The target was an HTH merR-type domain-containing protein from Chloroflexota.

Target sequence: MKIQDVAARTKLSIHTLRYYEGLGLIVPVARAGNGHRIYSEYDVERIVFVSRLRAMGMPITTIQRYMQLAQQGDATVTERLQILERHEVVVMQHLQEFQNHLALIRRKIAHYRELFHANLMAEDDVEEPTAPIGTVET

Starting nanobody, numbered sequentially along the chain: QVQLVESGGGLVQAGGSLRLSCAASGITVSDNPMAWYRQDPGKQRALVARIERDGSTEYDDSVKGRFTISRDNAKNTVHLQMNSLKPEDTAVYYCNAGRIRTLTQYWGQGTQVTVSS

Predicted structure:
């Protein structure tokens, strides 16, 4: 398939695809007679995987090492597993940090809802209540 | 355990033909992309020909019209028919399989092709 088809399928820019090739994250891409890159099914699956590792914050050099090991067959499965296990710890830490952020913002929202309610009760004898600040969507 | 075993290399005169074979075990050639690569001394391996799961083929420009990649699903074997051989085709040729499910590549030991003028 051509680079435009790969970009559509992976939702990556053509610039990003060429960047990954230059880093050696994908095997050499065959070219058509007009000089355009031709991608295999294997290349597409590698690109999707690399993109997911990038999205979860894996450093490029670690991804390079992982993909180099994958080229060496099953002898490297243990080292590849260890790379993923170490990064699992990082992702779990980020999840916990975001859970803490969520708890903080929920406490602030509760405070403002209480303040709004208290102001509404104080103004109930005189004027219409003000609109609530809003709801949190998750 | 995945194994790829190449055969069919050797010495041949320019204009001659060779048929390389790759017998696969532990991986199904119809379920995964298969390829032939070449390696020149001091260089990285370069793609020569690839066959995808759907049977579509891709070739390096230097071998188009002269080389044909094919597979025999019953024997779990991949072939490279090399016709009109040139001295420039002299290299070590490697069979390659890309297991899609694990993104793992497998390589054979390589077979020498030597084309004399």
């Amino acid at each position: 398939m051509k680079i435009q088809d790969v970009a559509a399928r992976t939702k990556l820019s053509i610039h990003t695809l060429r960047y990954y090739e230059g880093l050696g994250l994908i095997v050499p891409v065959a070219r058509a007679g007009n000089g355009h890159r031709i991608y295999s099914e294997y290349d597409v699956e590698r690109i999707v995987f690399v993109s997911r590792l990038r999205a979860m914050g894996m450093p490029i050099t670690t991804i390079q090492r992982y993909m180099q090991l994958a080229q060496q067959g099953d002898a490297t499965v243990t080292e590849r597993l260890q790379i993923l296990e170490r990064h699992e710890v990082v992702v779990m830490q980020h999840l916990q940090e975001f859970q803490n952020h969520l708890a903080l913002i929920r406490r602030k929202i509760a405070h403002y809802r209480e303040l709004f309610h208290a102001n509404l009760m104080a103004e109930d004898d005189v004027e219409e209540p003000t609109a609530p600040i809003g709801t949190v969507e998750t | 355990q995945v194994q790829l075993v190449e055969s069919g290399g050797g010495l041949v005169q320019a204009g001659g033909s060779l048929r390389l074979s790759c017998a696969a075990s532990g991986i199904t050639v119809s379920d995964n992309p298969m390829a032939w690569y070449r390696q020149d001394p001091g260089k990285q391996r370069a793609l020569v020909a690839r066959i995808e799961r759907d049977g579509s083929t891709e070739y390096d420009d230097s071998v188009k019209g002269r080389f044909t990649i094919s597979r025999d699903n019953a024997k779990n074997t991949v072939h490279l028919q090399m016709n009109s051989l040139k001295p420039e085709d002299t290299a070590v040729y490697y069979c390659n399989a890309g297991r899609i499910r694990t993104l793992t590549q497998y390589w054979g030991q390589g077979t020498q092709v030597t084309v004399s003028s």

All structures and binding effects described here were predicted by computation, and none was measured in an experiment.

The first candidate carried Y59H in CDR2 of the nanobody, and predicted binding was unchanged. Tyrosine only grazed R31 of the target, and histidine did the same. A side chain this peripheral probably had little to gain or lose from a smaller, more polar ring. The starting design remained the parent, the best design so far and the basis for the next edit.

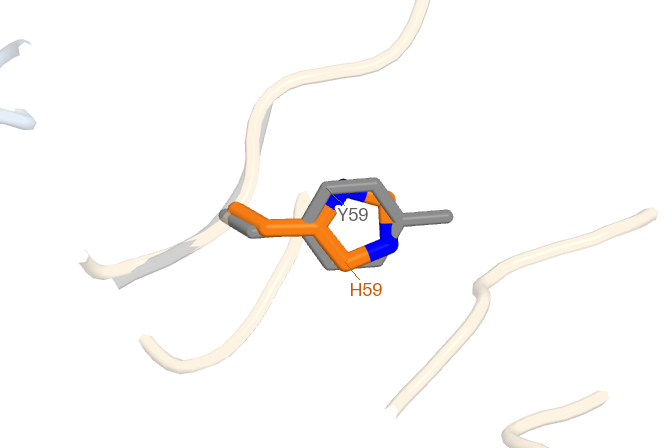
Y59H in close-up, with the old side chain gray and the new one orange; target residues are blue in these views, but none lies close enough to be drawn here. In every panel, a dashed line is a polar contact in that particular model; the discussion ignores those that don't recur across predictions.

E58D, also in CDR2, was predicted to be neutral. Glutamate had rested against I38 in a target loop, whereas the shorter aspartate hardly reached it. Elsewhere, the binder's P33 settled against target Y42. Neither acid is a natural partner for a hydrocarbon side chain, which may explain why loosening this contact mattered little. The parent stayed the same.

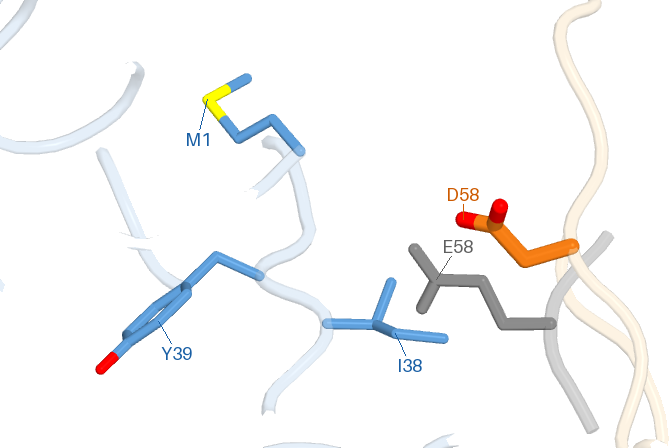
E58D with target residues M1, I38 and Y39.

T104F in CDR3 was expected to hurt binding severely. Threonine had sat against the target's G73 and hydrogen-bonded to its R80, but with phenylalanine the complex could not be modelled reliably. The edit removed a hydroxyl and put a large ring where a small residue had lain close to the target backbone, so crowding was a plausible cause. It was discarded.

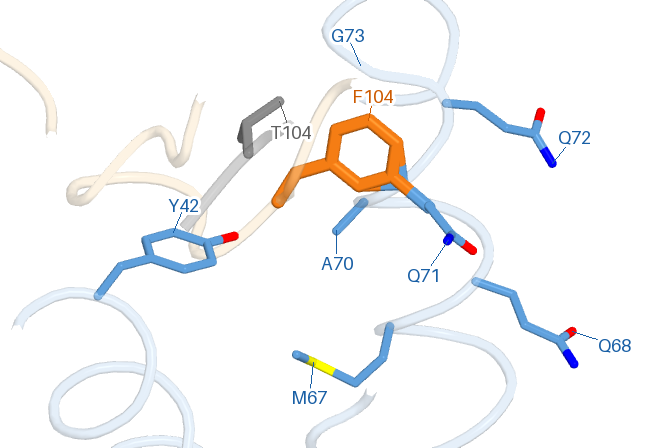
T104F with nearby target residues, including Y42, A70, Q71 and G73.

Predicted affinity decreased with T102A, another CDR3 edit. Threonine had only brushed target R80, and the alanine candidate gave no trustworthy binding arrangement. So faint a contact did not explain the loss, although the branched threonine may have helped to shape the loop. T102 was retained.

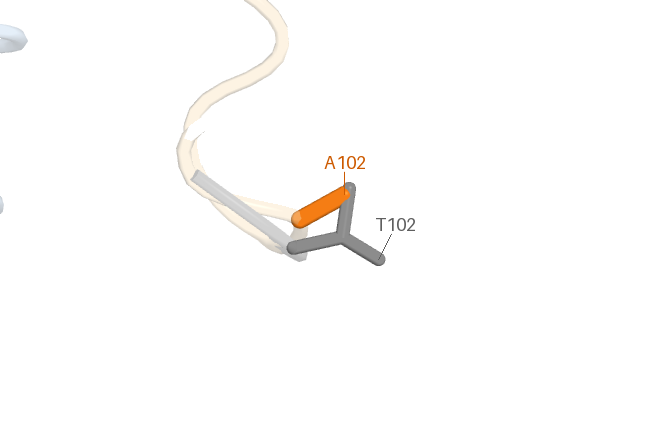
T102A, with no target residue near enough to be shown.

The CDR2 edit E52H was predicted to be deleterious. The binder's glutamate had lain against target S40 and E41 and hydrogen-bonded to the E41 backbone, despite the nearby negative charge. Histidine would have removed that repulsion, yet its placement on the target was uncertain. The fit and hydrogen bond of glutamate may have been worth more than the like charges cost, and E52 stayed.

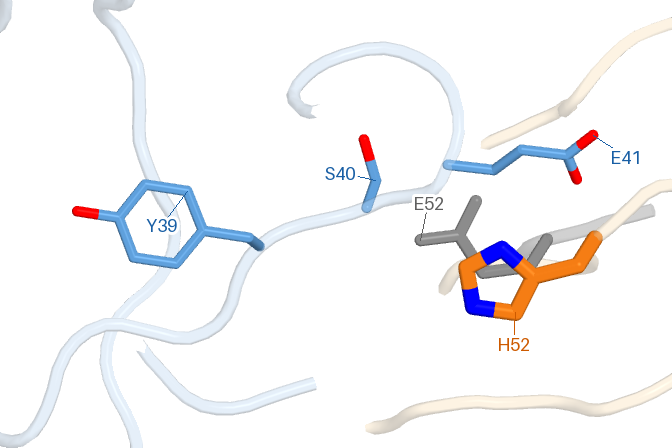
E52H with target residues Y39, S40 and E41.

With G98I in CDR3, predicted binding was reduced. Glycine had made only glancing contact with target Y42, and no dependable model of the complex emerged with isoleucine. Glycine needs little room and allows backbone angles that branched residues resist, so the edit may have crowded or distorted the loop. It was not kept.

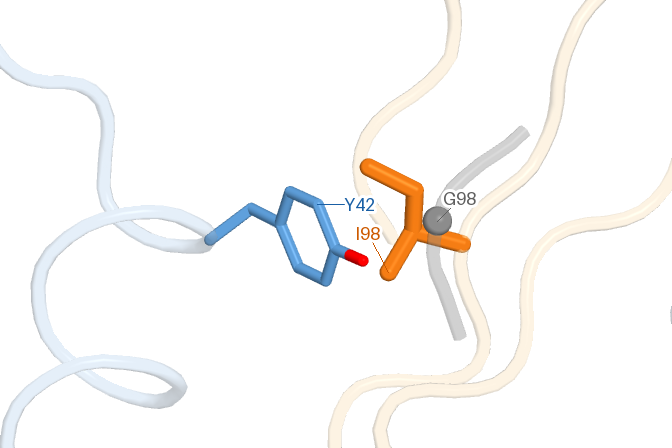
G98I beside target Y42.

P33I in CDR1 was expected to leave affinity about the same. Proline had just skimmed Y42, on a target helix, while isoleucine packed against it. A hydrophobic side chain is a reasonable neighbor for an aromatic ring, but the closer contact brought no clear predicted benefit, and the parent kept P33.

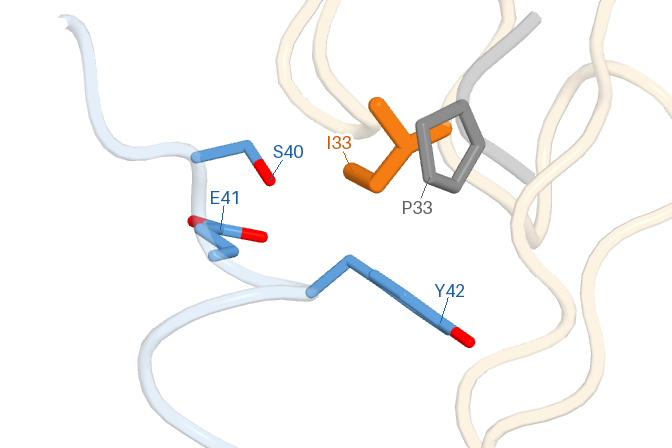
P33I with target residues S40, E41 and Y42.

Q105R in CDR3 likewise left predicted binding unchanged. Glutamine had leaned on target Y42 and Q71, while its backbone hydrogen-bonded to the backbones of A70 and G73. Arginine preserved all of this except the bond to G73. Both side chains are long and flexible, and the added charge formed no salt bridge, which may be why they behaved alike. The edit was not carried forward.

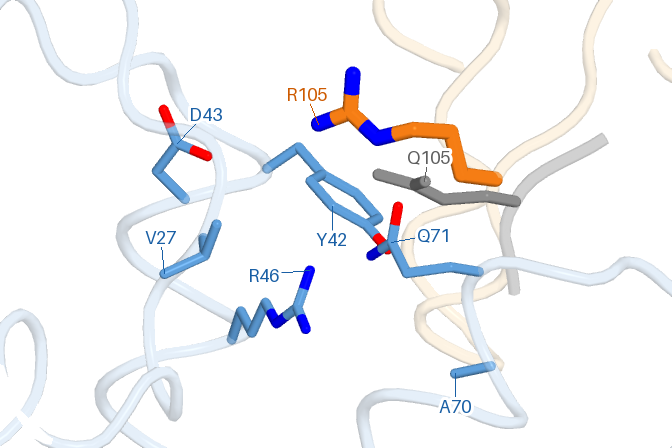
Q105R with surrounding target residues, including Y42, D43, A70 and Q71.

L103K, in the same loop, was expected to reduce affinity. Leucine had nestled against E45, R46 and F49 on a target helix, with its backbone hydrogen-bonded to target Y42. The lysine candidate could not be placed with confidence. Although E45 offered an opposite charge, lysine probably suited this patch poorly, bringing a positive charge near R46 and giving up compact hydrophobic contact with F49. The parent was unchanged.

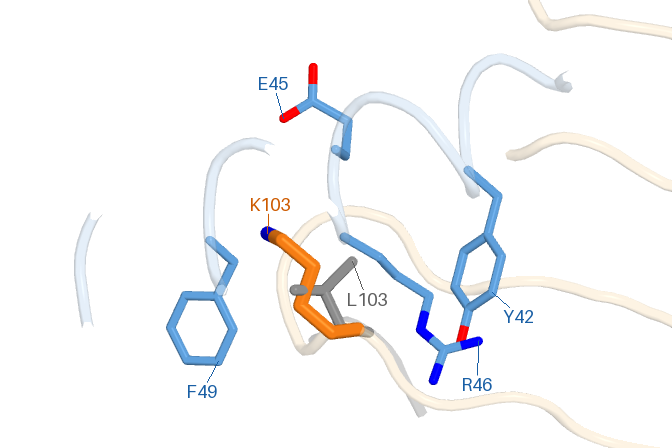
L103K with target residues Y42, E45, R46 and F49.

Y59D in CDR2 was predicted to have no appreciable effect. The faint contact between tyrosine and target R31 disappeared, and aspartate found no stable partner despite being opposite in charge to that arginine. Together with Y59H, this suggested that position 59 contributed little to the interface. Tyrosine stayed.

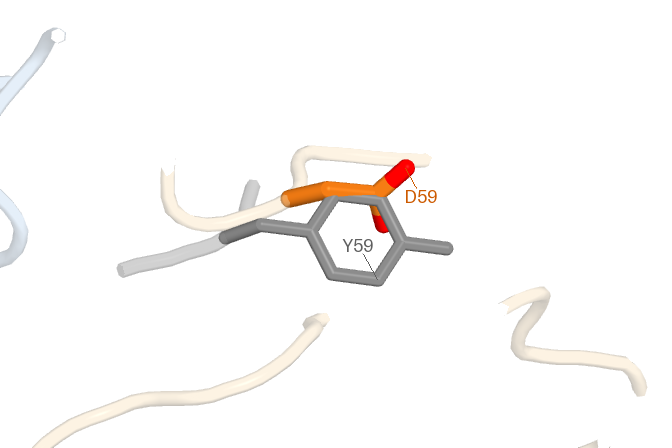
Y59D, with no target residue within drawing range.

Predicted affinity increased greatly with E58Y in CDR2. Tyrosine lay against target I38, as glutamate had, but offered a broad, uncharged ring that probably covered the hydrophobic side chain better. The gain came even though hydrogen bonds were lost elsewhere, between the binder's Q105 and the target's G73 backbone, and between the binder's W107 and the target's Q71 backbone. This candidate became the parent.

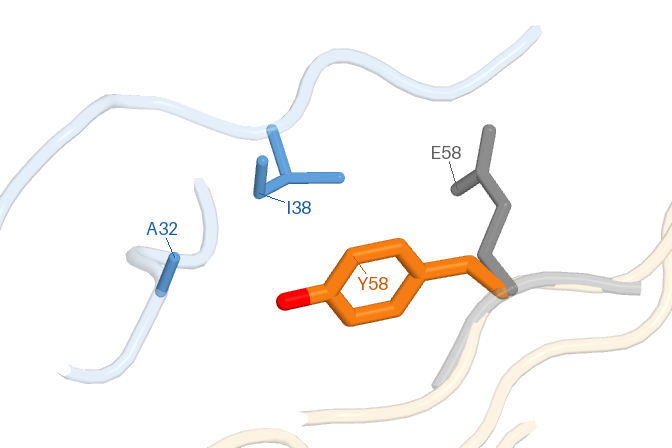
E58Y with target residues A32 and I38, the old binder overlaid on the new pose.

Y58I, made on that new parent, was predicted to be strongly deleterious. Isoleucine still packed against target I38, and the binder's D61 gained contact with target G33, including a hydrogen bond to its backbone. However, the binder's E52 lost its bond to the target's E41 backbone, and the binder's L103 no longer packed against target Y42. Hydrophobicity alone therefore seemed insufficient at position 58, where the reach and flat shape of tyrosine may have mattered. Y58 was retained.

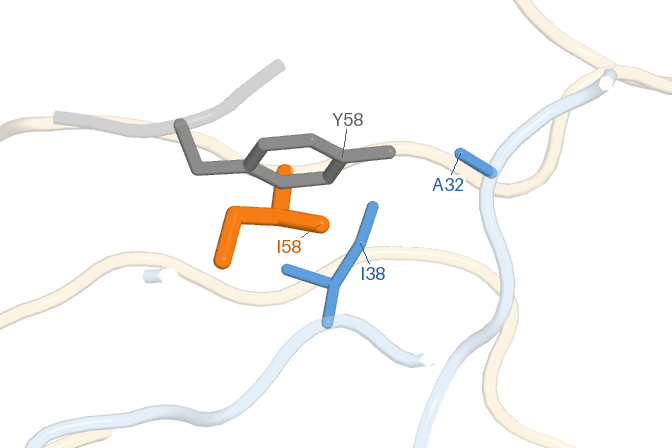
Y58I with target residues A32 and I38.

L103Y in CDR3 was expected to hurt. Tyrosine kept the backbone hydrogen bond to target Y42 and the contacts with E45, R46 and F49, but lost leucine's packing against Y42. Further along the binder, Q105 lost its hold on target A70 and Q71, and Y106 left target G73. Meanwhile, framework residues Y37 and L47 gained contact with target A30 and I38, respectively. The larger ring may have shifted the binder at the expense of CDR3, and the edit was dropped.

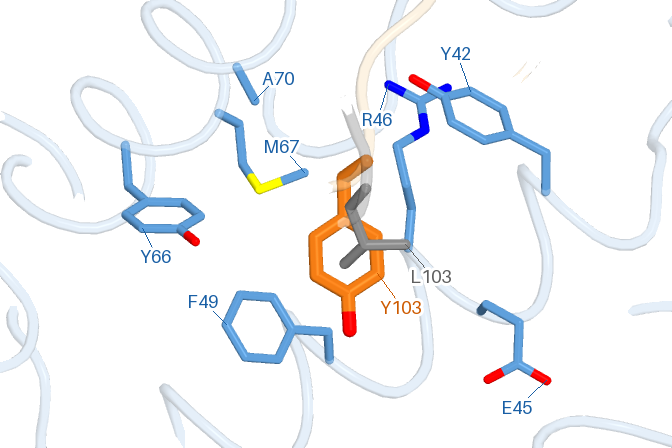
L103Y with nearby target residues, including Y42, E45, R46 and F49.

Predicted binding was improved by Y106H in CDR3. Tyrosine had touched G73 and D74 in a target loop and hydrogen-bonded to D74, whereas histidine touched only G73. The binder's T104 gained contact with target A70 but lost its hydrogen bond to R80, and the binder's L103 stopped packing against target Y42. A smaller ring may have let the loop settle more comfortably, though these mostly lost contacts did not explain the gain. The new parent carried E58Y+Y106H.

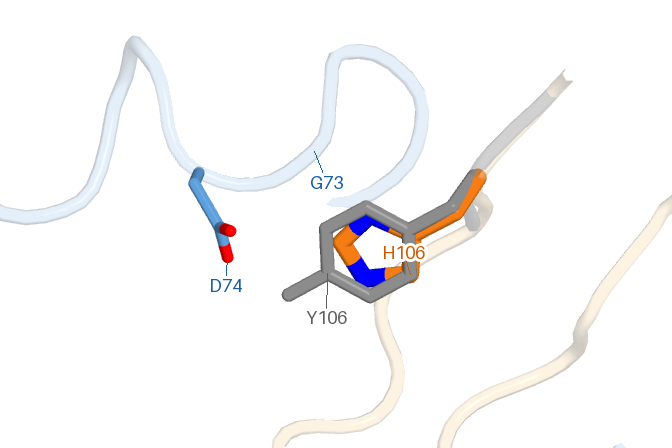
Y106H with target residues G73 and D74.

The neighboring edit Q105P was expected to enhance affinity. Glutamine had contacted target Y42 and Q71 and made a backbone hydrogen bond with A70, while proline kept only the contact with Q71. The binder's V2 also lost a backbone hydrogen bond to target D74, and the binder's H106 moved off target G73. Again, the contacts did not account for the outcome. Proline restricts the backbone and may have held CDR3 in a favorable shape, something neither glutamine nor arginine would enforce. The edit was added to the parent.

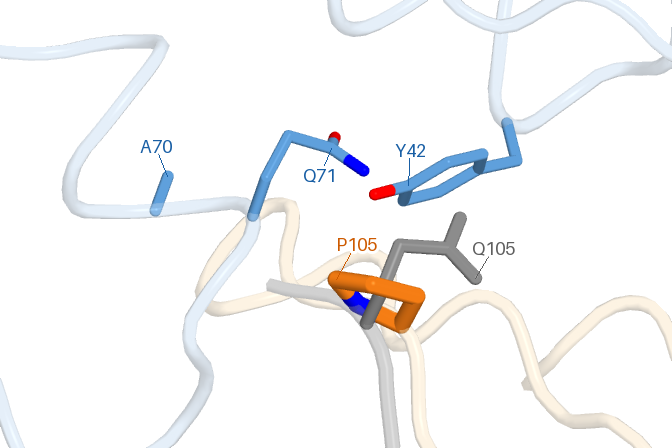
Q105P with target residues Y42, A70 and Q71.

Predicted affinity decreased with L103F in CDR3. Phenylalanine reproduced leucine's backbone hydrogen bond to target Y42 and its packing against E45, R46 and F49, so the contacts showed no obvious defect. Since lysine and tyrosine had also fared worse, this patch seemed to prefer a compact aliphatic side chain to either a charge or a ring. The parent kept L103.

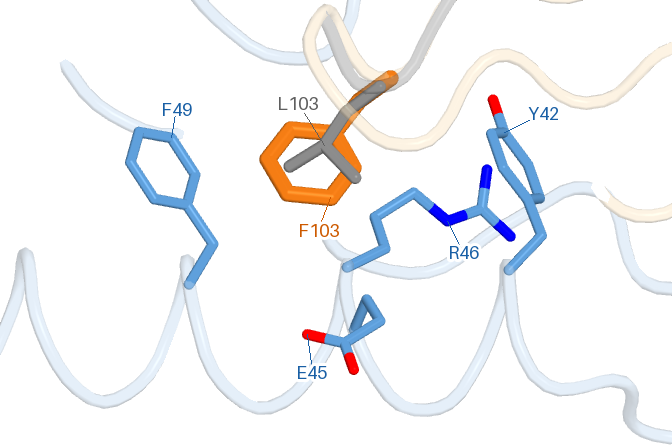
L103F with target residues Y42, E45, R46 and F49.

The best design overall carried E58Y+Q105P+Y106H. Its predicted binding was much better than that of the starting nanobody, and its interface was modelled with confidence.

Final sequence: QVQLVESGGGLVQAGGSLRLSCAASGITVSDNPMAWYRQDPGKQRALVARIERDGSTYYDDSVKGRFTISRDNAKNTVHLQMNSLKPEDTAVYYCNAGRIRTLTPHWGQGTQVTVSS

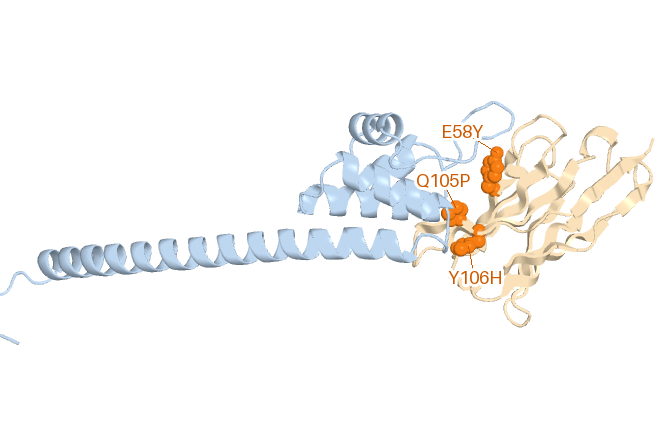
The whole final complex, with the target pale blue, the binder pale orange and the side chains that differ from the start shown as orange spheres.

For this target, the predictions favored a binder that engaged it through both CDR2 and CDR3. In CDR2, they favored tyrosine at position 58 against target I38, over either an acid or a branched aliphatic residue. Glutamate at binder position 52 was preferred to histidine beside target S40 and E41. In the final model, the binder's R53 also formed salt bridges with target E41 and E45, and its R50 hydrogen-bonded to the target's I38 backbone, although neither arginine was varied.

In CDR3, the predictions favored leucine at 103 against target E45, R46 and F49, a small threonine at 104 against target A70 and G73, proline at 105 against target Q71, and histidine over tyrosine at 106. They argued against charge or aromatic rings at 103, a bulky ring at 104, isoleucine in place of G98 and alanine in place of T102. The edits tried at binder positions 33 and 59 made little difference. Overall, side-chain fit and perhaps loop shape seemed to matter more than added hydrogen bonds, since every edit predicted to help gave some up.